Target, an ArnR1-like winged helix-turn-helix domain-containing protein from Nitrosopumilus (possibly just one domain of it): MYERSKHPRKGKYLNYEKIILEFLIKQEDDVTAVTIRIHTKISKSSFYEVLGRLRYYGYVDWIGEPQDWTSFVGITQKGKNYLKKFLLG

Starting binder, a 117-residue nanobody: QVQLVESGGGLVQPGGSLRLSCAASRSISGIRFSGWYRQAPGKERESVASHSNKFPASYADSVKGRFTISRDNAKNTVYLQMNSLKPEDTAVYYCTTIDREERELSWGQGTQVTVSS

Co-folded model of the target and the binder:
Amino acid sequence: MYERSKHPRKGKYLNYEKIILEFLIKQEDDVTAVTIRIHTKISKSSFYEVLGRLRYYGYVDWIGEPQDWTSFVGITQKGKNYLKKFLLG
Amino acid sequence: QVQLVESGGGLVQPGGSLRLSCAASRSISGIRFSGWYRQAPGKERESVASHSNKFPASYADSVKGRFTISRDNAKNTVYLQMNSLKPEDTAVYYCTTIDREERELSWGQGTQVTVSS
């Protein structure tokens, strides 16, 4: 409680993870990193940090160079399962 | 397996225009054009424009308002219209597609663009 209220980035990042995965699960195909950022309206620095975390945990993968704004990103099955956990409780 | 052929490069004066084309060597179901990259001598390769079937294209800040990506689905060809060219635009330009099996970009051989007076 105390640490969470003092670290809005932690709570903010958790919300950003959910927002990004919810956007991606609706897509029929991979989308560029910049497209995701624009549609999720997350600030540039926060967005790429959170996207990197999602990749590290295996919730997304991508095609292209690391940190390339035109890299194509897709949600993995692990990411889908993780998102369902959020929704179901 | 899929070969991308860029064309339309050349020598042009500052302020001029060029239209680059990128065509697949064969029509294969599932080819996904991703965009255009460029590489100047001694520099790292950089993204110029991204193509999307459903979403607006995106551009590097250095080319916004001057370059336009488009696609002719009937010809399975992607274009890069380059207007108001500057010497800083001098580079080899590459188009790319997504290789879904390898989960990486497939690159064309490139076409040289030289902007010089």

The site on the target spans a helical face (F23, V34, T35, I38, H39), an acidic loop (E28, D29, D30) followed by V31 and T32, strand residues D61, I63 and F72, and a loop carrying D68, W69 and T70. The nanobody meets it with all three CDRs and with framework residues Y37 and S47. Numbering is sequential along each chain and follows no antibody scheme.

All structures and effects described here come from computation, not experiment. Each variant is made from the best design so far, called the working design, and compared with it.

## Variant 1: R32Q/H51Y/F55N

In the starting binder, R32 forms a salt bridge with the target's D29, H51 grazes its F72, and F55 lies against its F23, V31, T35 and H39. I'd call R32Q/H51Y/F55N a heavy loser for predicted binding. No reliable pose emerges. Giving up a charge pair and a broad aromatic contact together is a plausible cause.

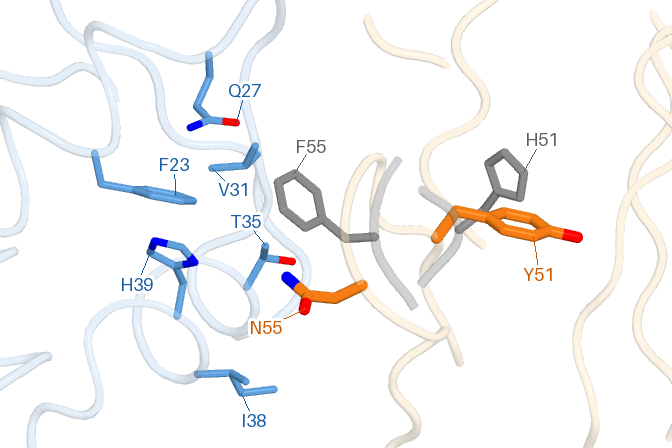
F55N and H51Y near target F23, V31, T35 and H39, with old side chains gray, new ones orange and target residues blue. Here and below, any dashes link polar atoms that lie close in one sampled model; the text goes by what most predictions agree on, which may be fewer bonds.

## Variant 2: S52L/I98Y

S52 has no stable partner, while I98 rests on the target's I63 and F72. Against the target, S52L/I98Y makes for a better predicted binder, and it becomes the working design. L52 reaches target V31, T35 and F72, while Y98 keeps F72 and hydrogen-bonds to D30. Binder F33 also settles onto target T32 and F72. Leucine probably fills a vacant nonpolar patch and tyrosine suits the border between a ring and an acid, though their contributions cannot be separated.

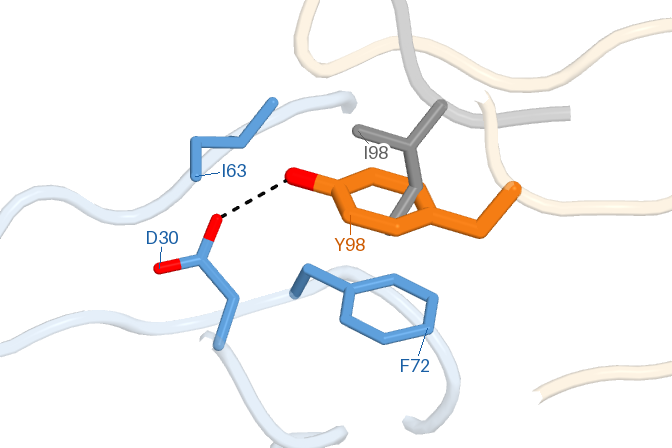
I98Y beside target D30, I63 and F72.

## Variant 3: S34V/S58E

S34 now lacks a lasting contact, and S58 touches the target's V34 and W69. With S34V/S58E, the modelled association seems to improve, and both edits are carried forward. The new valine finds no steady partner, but E58 extends to target I38, and binder S47 gains a backbone hydrogen bond to W69. Glutamate's methylene groups may cover this nonpolar surface better than serine can.

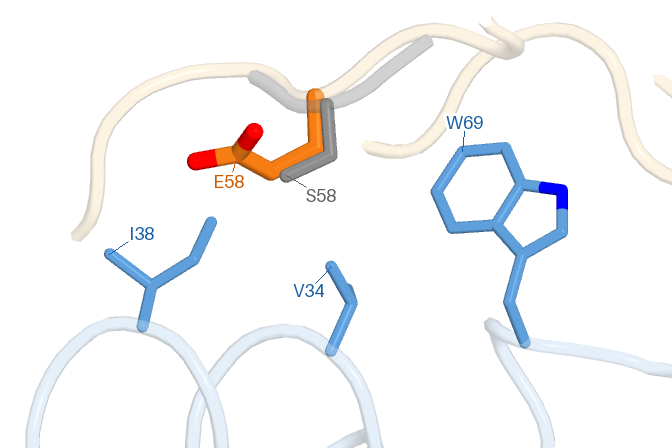
S58E with target V34, I38 and W69.

## Variant 4: F33I/L52Y

F33 sits on the target's T32 and F72, and L52 on its V31 and T35. The F33I/L52Y variant is predicted to bind far less strongly and cannot be placed with confidence. Isoleucine lacks a flat ring to offer target F72, and tyrosine may be too bulky for the leucine's space. Either could be responsible.

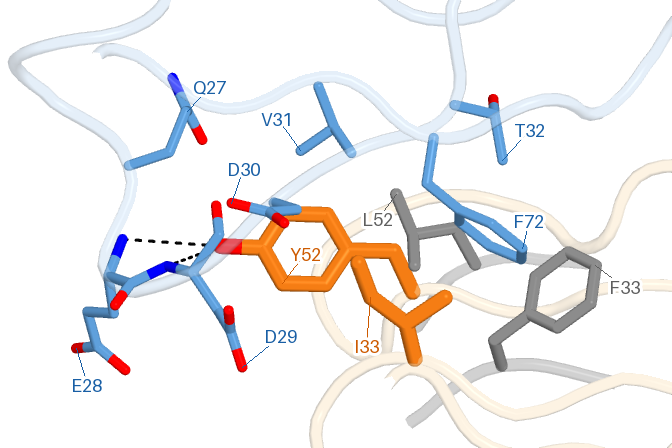
L52Y and F33I near target D30, V31, T32 and F72.

## Variant 5: L52P/R103G

L52 covers the target's V31 and T35, while R103 forms salt bridges with its D30 and D61. Honestly, the L52P/R103G mutant looks like a large step backward in the prediction. Its position on the target is uncertain. Proline may distort CDR2, and glycine leaves nothing to pair with the acids.

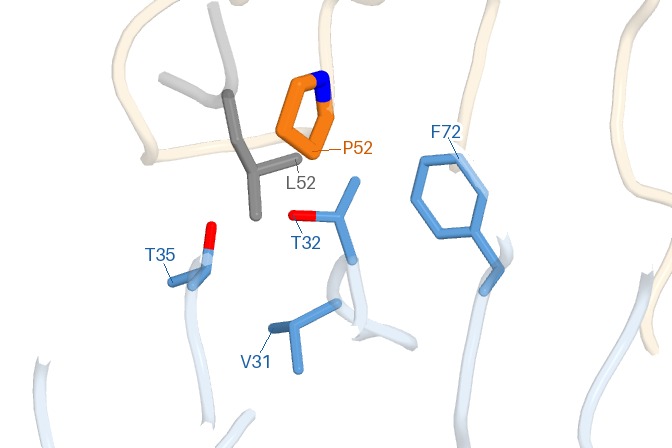
L52P beside target V31, T32, T35 and F72.

## Variant 6: E58Y/Y59R/Y98T

E58 lies along the target's V34, I38 and W69, Y59 brushes W69, and Y98 engages D30 and F72. I'd call this triple edit a major loser for computed binding. No dependable complex forms in the model. Threonine is probably too short to span target D30 and F72, although the other edits may share the blame.

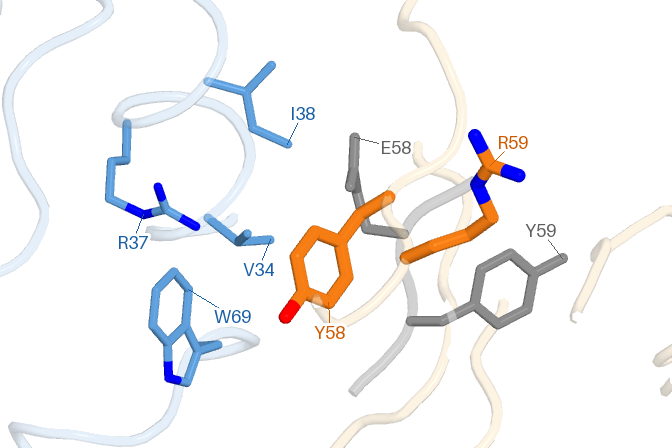
E58Y and Y59R near target V34, R37, I38 and W69.

## Variant 7: F33Y/S50D

F33 contacts the target's T32 and F72, and S50 fits against its W69 and T70. F33Y/S50D is expected to make a much worse binder, and it yields no trustworthy pose. Both edits add polarity at packed positions, where a new hydroxyl or charge could lose water without gaining a partner.

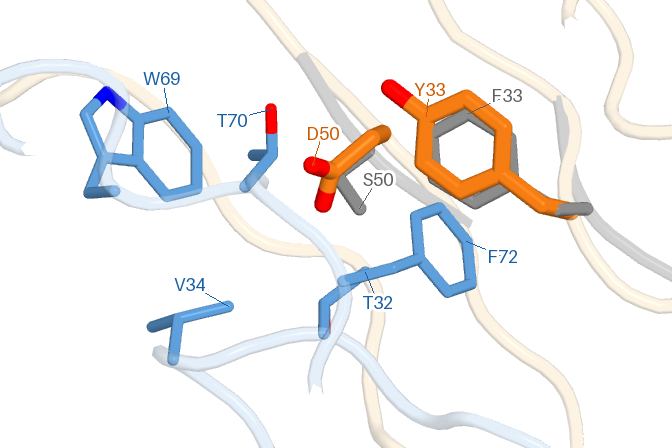
S50D and F33Y, laid onto the earlier design's pose, with target T32, V34, W69, T70 and F72.

## Variant 8: F33E/L105N

F33 rests on the target's T32 and F72, whereas L105 only skims F72. With F33E/L105N, the predicted association deteriorates sharply. The model settles on no clear arrangement. F33E is the likelier culprit, since it swaps a packed ring for a negative charge near the target's acidic loop.

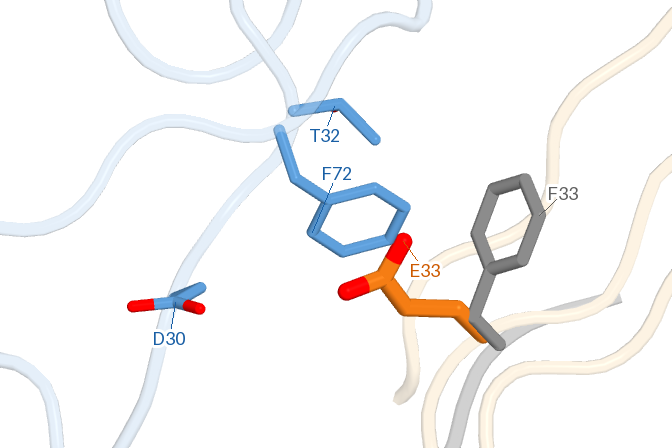
F33E, laid onto the earlier design's pose, near target D30, T32 and F72.

## Variant 9: E58Y/L105V

E58 touches the target's V34, I38 and W69, and L105 lies at the edge of its F72. By prediction, the E58Y/L105V variant probably binds less strongly. Y58 keeps target V34 and I38 and hydrogen-bonds to H39 but leaves W69, while V105 has no steady contact. Binder S47 gains a hydrogen bond to target D68 but loses its backbone bond to W69, and S50 slips off W69 and T70. The loosened hold on this loop seems to outweigh the new bonds.

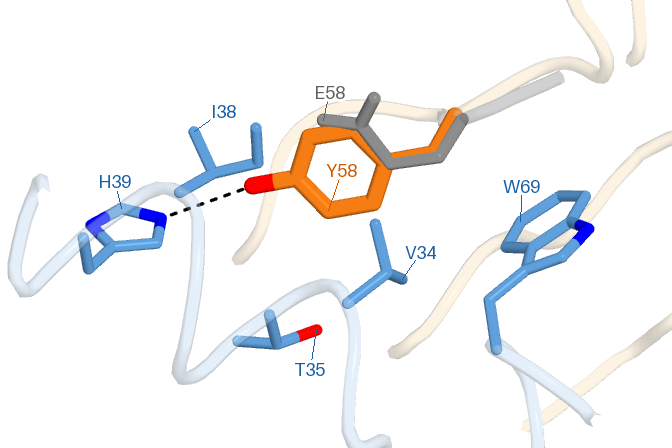
E58Y among target V34, T35, I38, H39 and W69.

## Variant 10: R32I/R100S

Both arginines touch the target's D29. R100 forms a salt bridge with it, and R32 now hydrogen-bonds to the backbone of target D30. The R32I/R100S mutant looks like a wash in the model, so the working design stands. I32 still leans on D29, and S100 hydrogen-bonds to it. The salt bridge may be exposed to water, which would make it worth little.

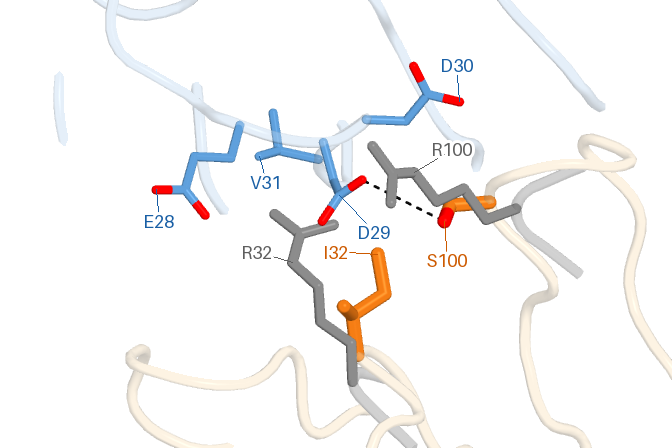
R32I and R100S along target E28, D29, D30 and V31.

## Variant 11: F33Y/S50L/Y98F

F33 meets the target's T32 and F72, S50 its W69 and T70, and Y98 its D30 and F72. I'd call this combination a severe loser for predicted binding. It gives no convincing pose. Leucine, like aspartate earlier, may crowd position 50, but both variants also carry F33Y, and this one removes the hydroxyl at 98 as well.

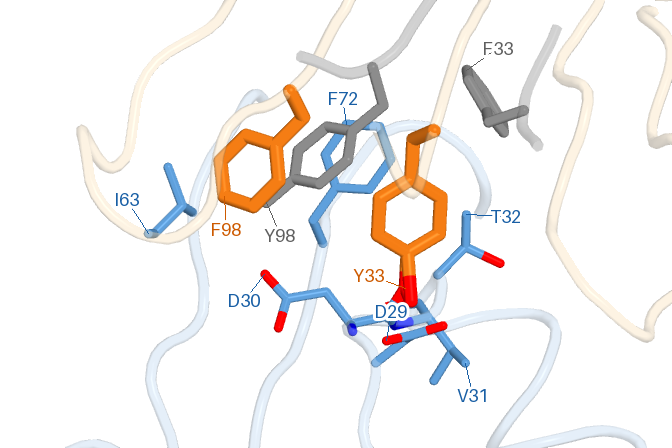
F33Y and Y98F near target D30, T32, I63 and F72.

## Variant 12: F55Y/E58Q/Y98F

F55 lies on the target's F23, T35 and H39, E58 on its V34, I38 and W69, and Y98 on its D30 and F72. Against the target, these edits make for a worse computed binder. Y55 hydrogen-bonds to target Q27 but leaves F23, Q58 keeps the same partners, and F98 trades D30 for I63. Binder S47 also loses its backbone bond to target W69. The lost F23 and D30 contacts are both plausible costs.

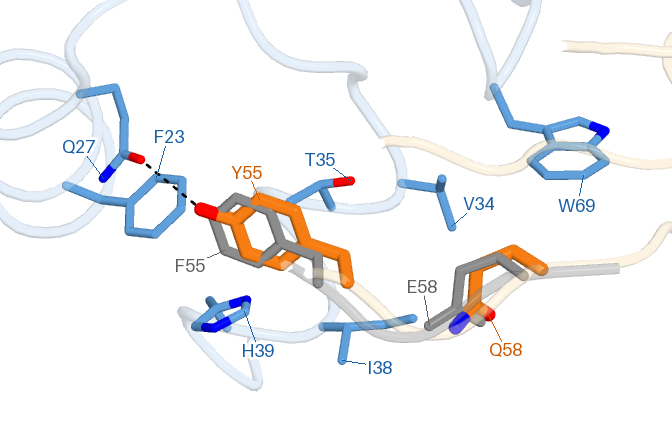
F55Y and E58Q with target F23, Q27, V34, I38, H39 and W69.

## Variant 13: F33W/F55T

F33 covers the target's T32 and F72, and F55 its F23, T35 and H39. With F33W/F55T, the modelled association seems to deteriorate greatly. W33 keeps the phenylalanine's partners, but T55 hardly reaches even H39, and binder S47 again loses its backbone bond to target W69. This points to the missing ring at 55 without clearing the tryptophan.

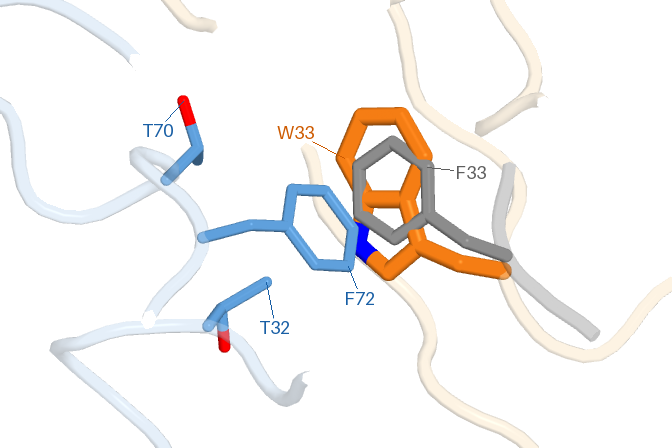
F33W beside target T32, T70 and F72.

## Variant 14: I31L/N53T/K54G

None of these binder residues has a stable contact in the working design, although K54 pairs with the target's E28 in the starting complex. The I31L/N53T/K54G variant is predicted to bind more strongly and becomes the working design. The new residues make no steady contacts either, and binder R32 stops packing against target D29. The contacts do not explain the gain, though glycine might ease the CDR2 turn.

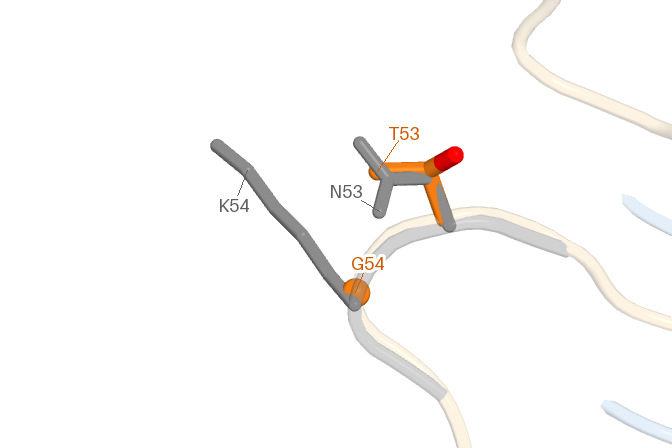
K54G and N53T, with no target residue close enough to be drawn.

## Variant 15: Y59R/Y98F

Y59 lightly touches the target's W69, and Y98 hydrogen-bonds to its D30 while resting on F72. The Y59R/Y98F mutant looks like a step backward in the prediction. R59 remains marginal, and F98 again exchanges target D30 for I63. Binder S50 loses its packing on target W69, as does R103 on D61. The echo of variant 12 suggests that the hydroxyl at 98 matters, though Y98F is never tested alone.

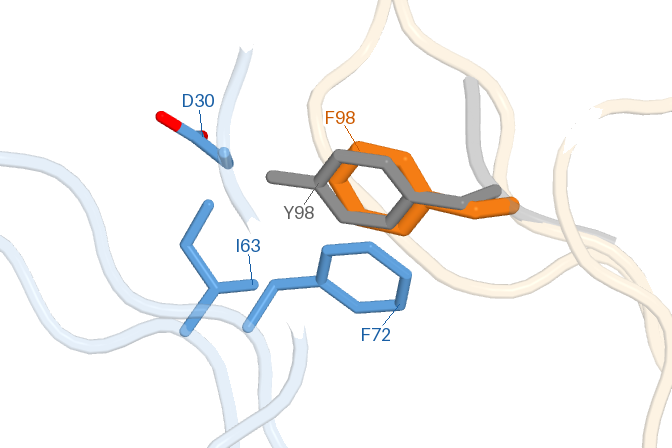
Y98F beside target D30, I63 and F72.

## Variant 16: D99N/R100S

D99 has no regular partner, and R100 forms a salt bridge with the target's D29. I'd call D99N/R100S neutral for predicted binding, and it is not kept. N99 makes no steady contact, S100 hydrogen-bonds to D29, and binder R32 packs against that residue again. As in variant 10, a small polar side chain appears sufficient at 100.

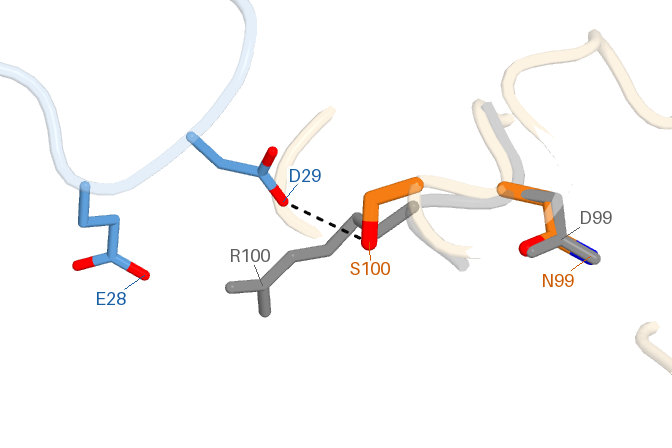
R100S and D99N near target E28 and D29.

## What the target asks of a binder

The best design overall is variant 14, which carries I31L/S34V/S52L/N53T/K54G/S58E/I98Y. It is predicted to bind far better than the starting nanobody, with moderate confidence in the modelled interface.

Final sequence: QVQLVESGGGLVQPGGSLRLSCAASRSISGLRFVGWYRQAPGKERESVASHLTGFPAEYADSVKGRFTISRDNAKNTVYLQMNSLKPEDTAVYYCTTYDREERELSWGQGTQVTVSS

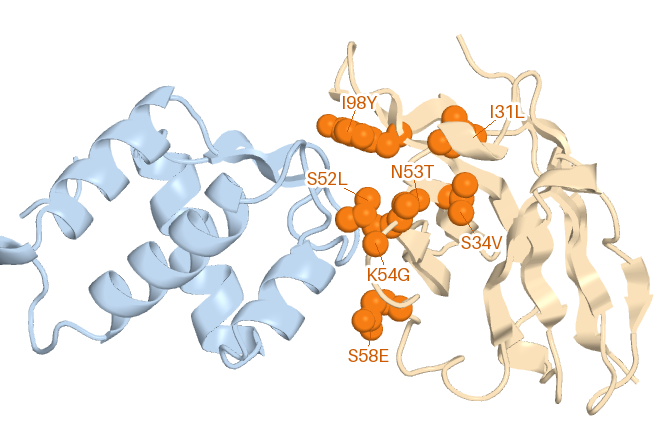
The final complex, with the target pale blue, the binder pale orange and side chains that differ from the start as orange spheres.

Because the edits come in groups, preferences at single positions are inferences. The predictions favor a nonpolar center, with binder F33 on target T32 and F72, L52 on V31 and T35, and F55 on F23, T35 and H39. At the target's D68–T70 loop, they favor keeping the hydrogen bonds from binder Y37 and S47, a small serine at 50, and a flexible side chain such as glutamate at 58 that stays against W69.

On the acidic side, the predictions favor tyrosine at 98, whose ring meets target F72 while its hydroxyl can reach D30, and arginine at 103 to pair with target D30 and D61. Positive charge at 32 and 100 appears dispensable. They disfavor replacing either phenylalanine, putting tyrosine or proline at 52, enlarging 50, removing the hydroxyl at 98, and gaining a peripheral hydrogen bond at the expense of packing on the target's F23 or W69.